# Fitting a nanobody to lumazine synthase

A histidine offers a binder both a flat ring to lean against and nitrogens for hydrogen bonding. One sat in this site on bacterial 6,7-dimethyl-8-ribityllumazine synthase, an enzyme of riboflavin biosynthesis.

Target sequence: MIETFEGDHNAKGLRFGVVVSRFNDFITSNLLTGALEGFKESGVEETDLKILKVPGAFEIPQAAKKLCSTESFDAIVCLGAVIRGDTPHFDYICAETSRGIGQVGLDFNIPVLFGVLTTENLEQAVARSGSGSSNKGREAALAAVEMATMYKKL

Starting nanobody: QVQLQESGGGLVQPGGSLRLSCAASGRTDGILYMSWFRQAPGKEREFVATAKVKDGSTFYADSVQGRFTVSRDNAKNTVYLQMNSLKPEDTAVYYCAITKETDFGIVWIYWGQGTQVTVSS

At the start, the nanobody's CDR3 loop met that histidine, His89, along with target Phe23, Asn24 and the stretch from Ile83 to Thr87. CDR1 and CDR2 touched target Asn121 through Glu123, while the framework covered Phe26 and Val126. Numbering is sequential along each chain, without an antibody scheme. All structures and changes in binding here came from computation, not experiment.

## 1. Thr99→Arg

Thr99→Arg, in CDR3, was strongly disfavored by the calculation. The threonine had only grazed target Leu122, and the candidate could not be placed reliably. A long, charged side chain probably fitted poorly beside that leucine.

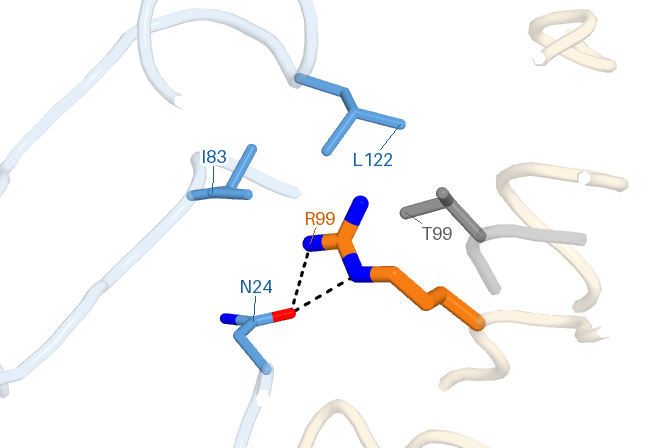
Thr99→Arg, with the old side chain in gray, the new in orange, and target Asn24, Ile83 and Leu122 in blue. Only one of the repeated predictions is pictured each time, with dashes for its possible hydrogen bonds; the description keeps to bonds found in a majority of the models.

## 2. Leu32→Arg and Val107→Glu

Leu32→Arg in CDR1 with Val107→Glu in CDR3 was predicted to be deleterious. Leu32 had brushed the target's Arg84–Asp86 loop, while Val107 lay against Ile83 and made a backbone hydrogen bond to Asn24. No dependable pose emerged. Putting a charge against Ile83 may have been costly, but either replacement could have been responsible.

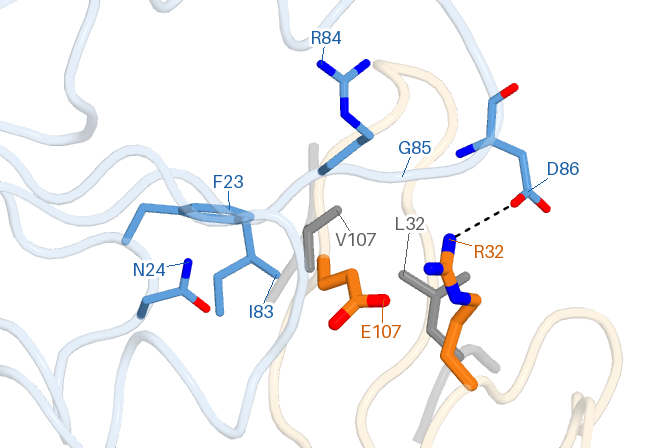
Val107→Glu and Leu32→Arg with target Phe23, Asn24 and Ile83 through Asp86.

## 3. Lys52→Arg and Phe104→Arg

Together, Lys52→Arg in CDR2 and Phe104→Arg in CDR3 were predicted to be neutral. Position 52 had no lasting contact before or after, and position 104 still only skimmed target His89. Neither arginine was kept.

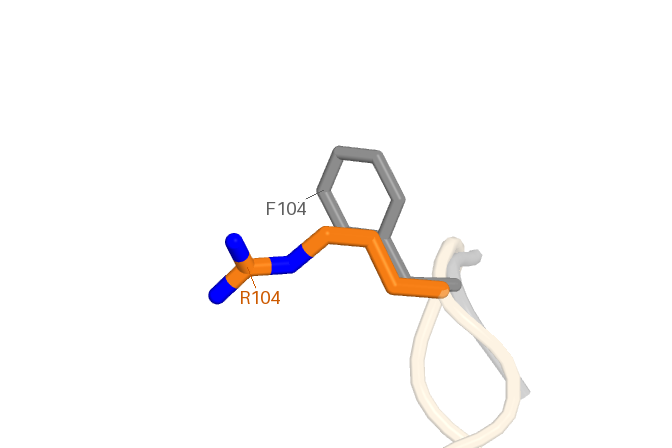
Phe104→Arg, with no target residue near enough to draw.

## 4. Ser35→Trp and Gly105→Thr

With Ser35→Trp in CDR1 and Gly105→Thr in CDR3, a much weaker binder was expected. Ser35 had lightly touched target Leu122, and the backbone of Gly105 had hydrogen-bonded to His89. The candidate lacked a reliable pose, perhaps because one or both positions had no room for more bulk.

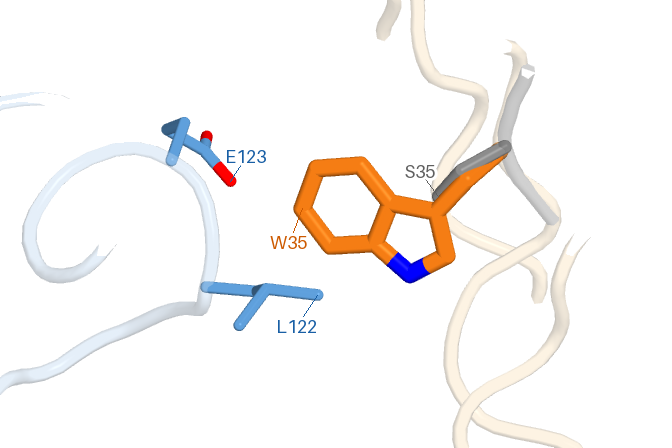
Ser35→Trp beside target Leu122 and Glu123.

## 5. Thr50→Gly and Phe104→Ser

Thr50→Gly in CDR2 with Phe104→Ser was favored by the calculation and became the working design. Gly50 gave up faint contacts with target Leu122 and Glu123, and framework Phe37 switched from target Phe26 to that pair. Binder Leu32 gained contact with Asp86, while binder Tyr33 and Phe47 left Leu122 and Val126, respectively. Ser104 stayed peripheral. Removing the threonine may have let the framework settle against the target helix, although neither replacement was tested alone.

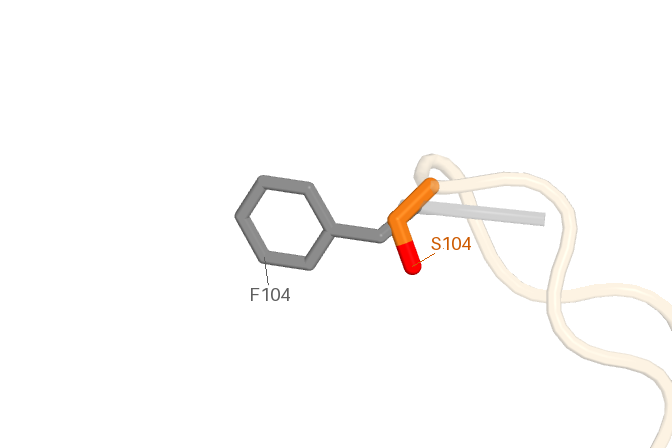
Phe104→Ser, with no target residue within drawing range.

## 6. Ile106→Thr and Ile109→Pro

The CDR3 pair Ile106→Thr and Ile109→Pro was predicted to be deleterious. Thr106 kept target Phe23 but lost His89. Ile109 had nestled against target Asn24, Ile83 and Leu122, with a backbone hydrogen bond to Asn24. Proline, which has no backbone NH to donate, traded all this for Phe26. Binder Phe37 also returned to Phe26.

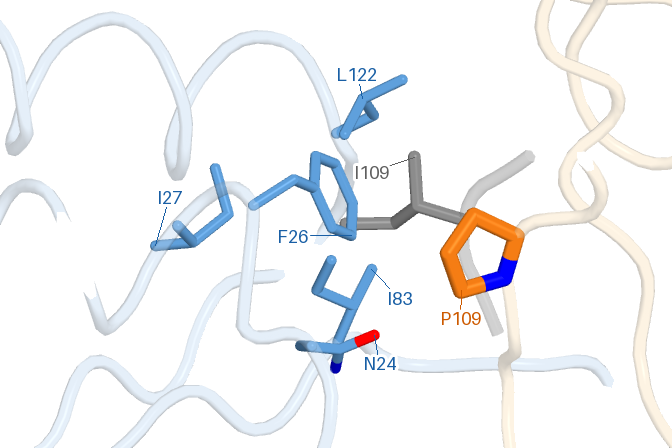
Ile109→Pro among target Asn24, Phe26, Ile27, Ile83 and Leu122.

## 7. Ile106→Trp

Ile106→Trp alone was predicted to be beneficial and was carried forward. Tryptophan retained target Phe23 and His89, reached Ile93 and added a hydrogen bond to His89. Its broad indole ring, which carries an NH, apparently suited a hydrophobic patch with a polar edge.

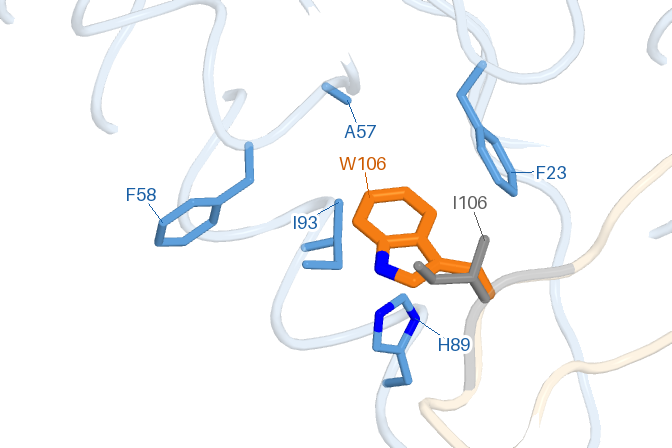
Ile106→Trp with target Phe23, Ala57, Phe58, His89 and Ile93.

## 8. Trp106→Val

Trp106→Val yielded a candidate expected to be a weaker binder. Valine still touched target Phe23 and His89 but lost Ile93 and the hydrogen bond. Hydrophobic character alone seemed a poor substitute for tryptophan's reach and polarity.

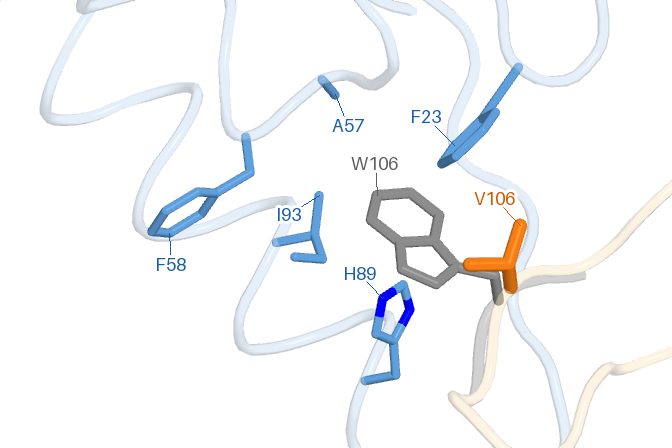
Trp106→Val near target Phe23, His89 and Ile93.

## 9. Ser104→Lys and Ile109→Ala

Combining Ser104→Lys with Ile109→Ala was strongly disfavored by the calculation. Position 104 remained marginal, whereas Ala109 lost target Asn24, Ile27, Ile83 and Leu122 and met Phe26 instead. Binder Phe37 also left the Leu122 helix. Shortening the isoleucine was the likelier cause, since it had bridged several parts of the site.

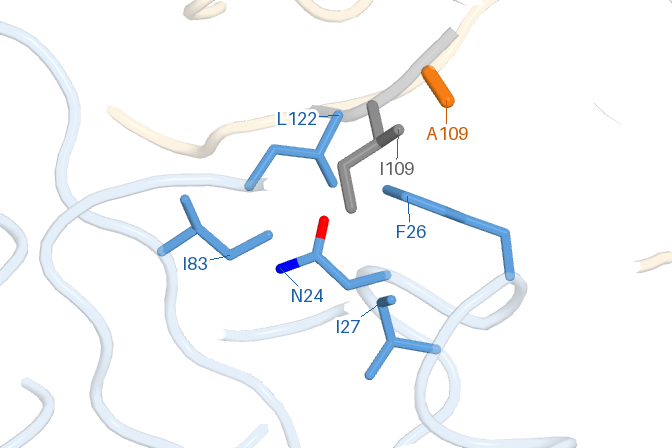
Ile109→Ala with target Asn24, Phe26, Ile27, Ile83 and Leu122.

## 10. Thr99→Arg and Gly105→Arg

Thr99→Arg with Gly105→Arg was predicted to be highly deleterious. In the working design, Thr99 rested on target Leu122 and Gly105 hydrogen-bonded to His89. No trustworthy pose was found, echoing candidate 1, although the share due to Arg105 remained unknown.

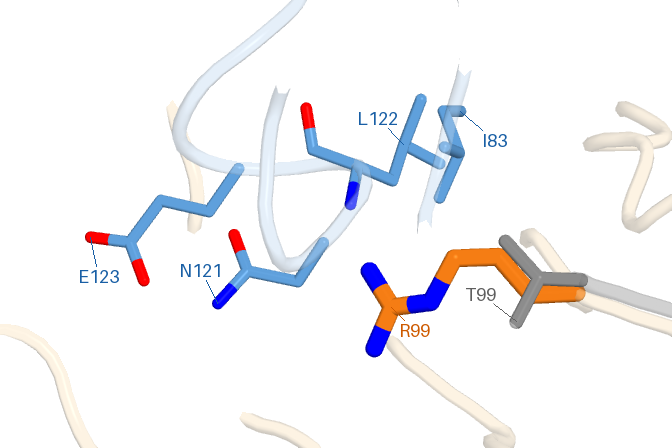
Thr99→Arg laid onto the earlier design's pose, with target Ile83, Asn121, Leu122 and Glu123.

## 11. Gly50→Thr and Trp106→Val

The candidate carrying Gly50→Thr and Trp106→Val was expected to be a weaker binder. Valine again lost target Ile93 and the hydrogen bond to His89. Thr50 pressed against target Leu122, and binder Phe37 moved back to Phe26. Valine alone had not caused that move, suggesting that Thr50 and Phe37 competed for the helix.

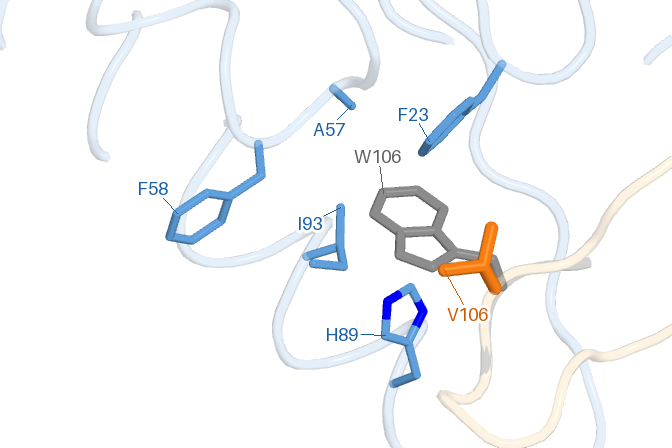
Trp106→Val beside target Phe23, Phe58, His89 and Ile93.

## 12. Ala97→Leu

Ala97→Leu, at the base of CDR3, was heavily disfavored by the calculation. Leucine made fuller contact with target Leu122 than alanine had, but binder Trp111 lost that same residue and binder Phe37 lost Glu123. The added bulk seemed to crowd out its aromatic neighbors.

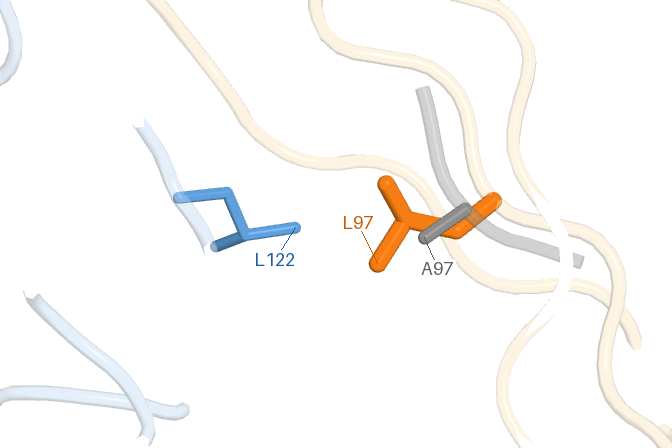
Ala97→Leu beside target Leu122.

## 13. Ala97→Gly

For Ala97→Gly, the predicted effect was severely deleterious. Glycine lost the light touch on target Leu122, and binder Phe37 exchanged Leu122, Glu123 and Val126 for Phe26. Alanine's methyl group may have been a well-sized spacer, or may have steadied the backbone.

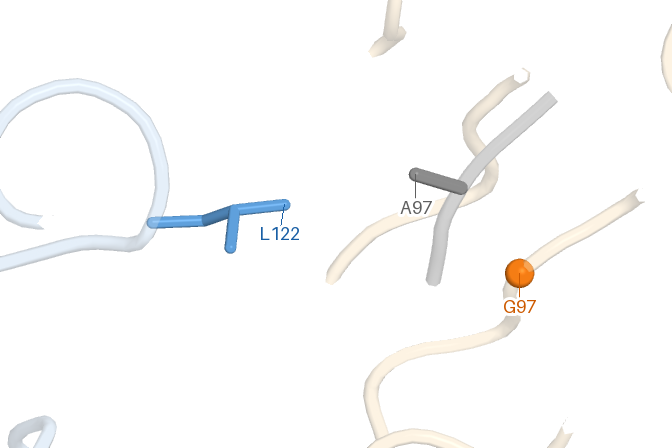
Ala97→Gly beside target Leu122.

## 14. Thr58→Lys and Ser104→Leu

Thr58→Lys in CDR2 with Ser104→Leu was expected to give a stronger binder, and both entered the working design. Position 58 still had no persistent contact, and position 104 only grazed target His89. Elsewhere, binder Tyr33 gained packing and a hydrogen bond with Glu123. Contacts at the replaced positions did not explain the gain.

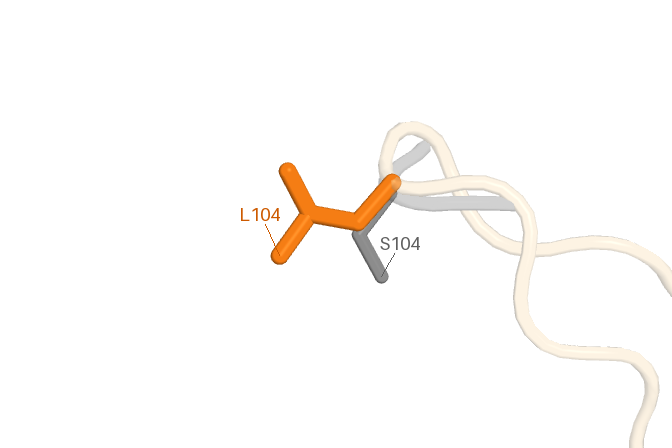
Ser104→Leu, with no target residue close enough to show.

## 15. Leu32→Glu and Glu101→Ala

Leu32→Glu with Glu101→Ala in CDR3 was disfavored by the calculation. Despite the nearby negative charge of target Asp86, Glu101 had hydrogen-bonded to the backbone of Asp86 and Thr87 and to the Thr87 side chain. Alanine lost those bonds, Glu32 found no stable partner, and the pose shifted. Any relief of repulsion at position 101 apparently failed to cover these costs.

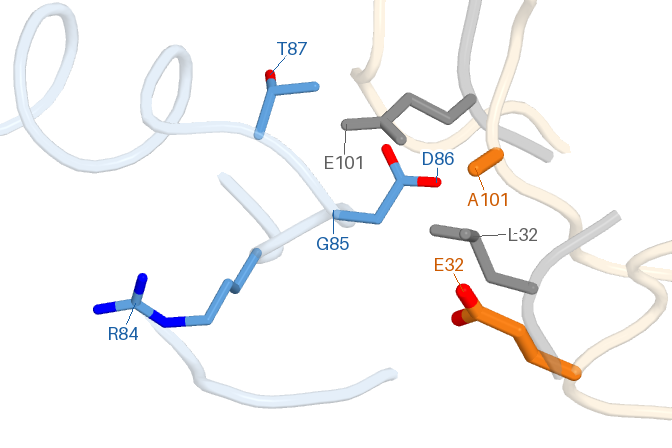
Glu101→Ala and Leu32→Glu with target Arg84, Gly85, Asp86 and Thr87.

## 16. Tyr33→His and Thr102→Asp

Tyr33→His in CDR1 and Thr102→Asp in CDR3 were jointly predicted to be beneficial, and both were kept. His33 gave up tyrosine's packing and hydrogen bond with target Glu123, position 102 had no regular contact either way, and binder Thr99 lost its packing on Leu122. The contacts left this improvement unexplained.

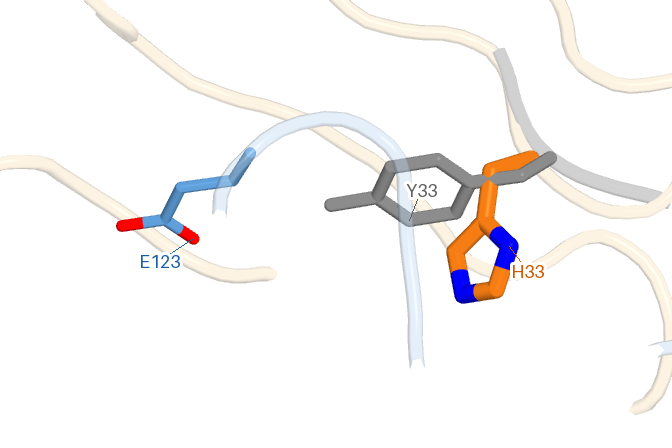
Tyr33→His near target Glu123.

## 17. Lys58→Thr and Trp106→Val

With Lys58→Thr and Trp106→Val, a weaker binder was expected. Position 58 remained unengaged, while valine again forfeited target Ile93 and the His89 hydrogen bond. Binder Val107 and Ile109 also lost their backbone bonds to Asn24, and Ile109 slipped off Ile27, suggesting a wider loosening of CDR3.

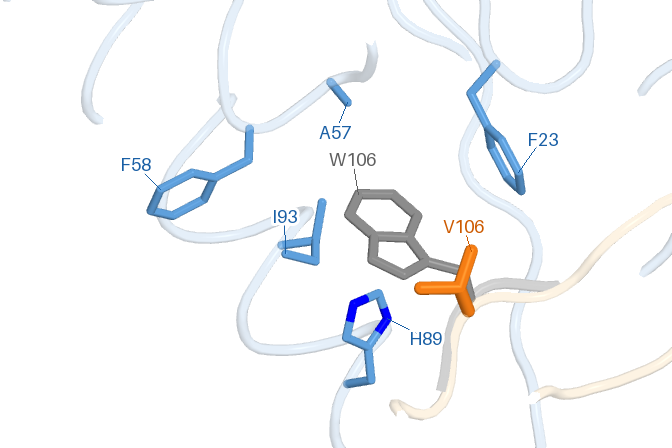
Trp106→Val with target Phe23, Ala57, Phe58, His89 and Ile93.

## What this target wants from a binder

Candidate 16 was the best design overall and was expected to be a much stronger binder than the starting nanobody. It carried Tyr33→His, Thr50→Gly, Thr58→Lys, Thr102→Asp, Phe104→Leu and Ile106→Trp.

Final sequence: QVQLQESGGGLVQPGGSLRLSCAASGRTDGILHMSWFRQAPGKEREFVAGAKVKDGSKFYADSVQGRFTVSRDNAKNTVYLQMNSLKPEDTAVYYCAITKEDDLGWVWIYWGQGTQVTVSS

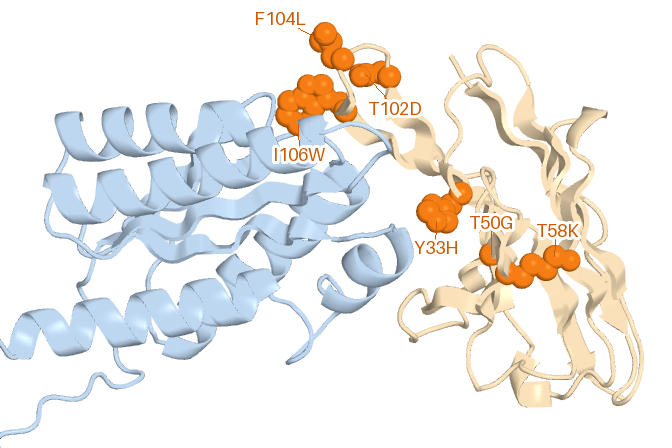
The final complex, with the target in pale blue, the binder in pale orange and side chains that differ from the start as orange spheres.

The predictions favored a CDR3 with tryptophan at 106, spanning target Phe23, His89 and Ile93, and isoleucine at 109, bridging Asn24, Ile27, Ile83 and Leu122. They also favored designs that kept binder Glu101 on the Asp86–Thr87 loop, along with the backbone hydrogen bonds from Gly105 to His89 and from Val107 and Ile109 to Asn24. Of these positions, only 106 was tested alone.

Against the target's Leu122 helix, the calculation preferred the aromatic framework residues Phe37 and Trp111, with alanine at 97 and, less certainly, glycine at 50. Binder positions 33, 58, 102 and 104 ended with little or no contact and offered no clear rule.

The clearest things to avoid in the predictions were arginine at 99, leucine or glycine at 97, and a smaller side chain at 106. Paired replacements also argued against alanine or proline at 109, added bulk at 35 or 105, and charge at 32 or 107.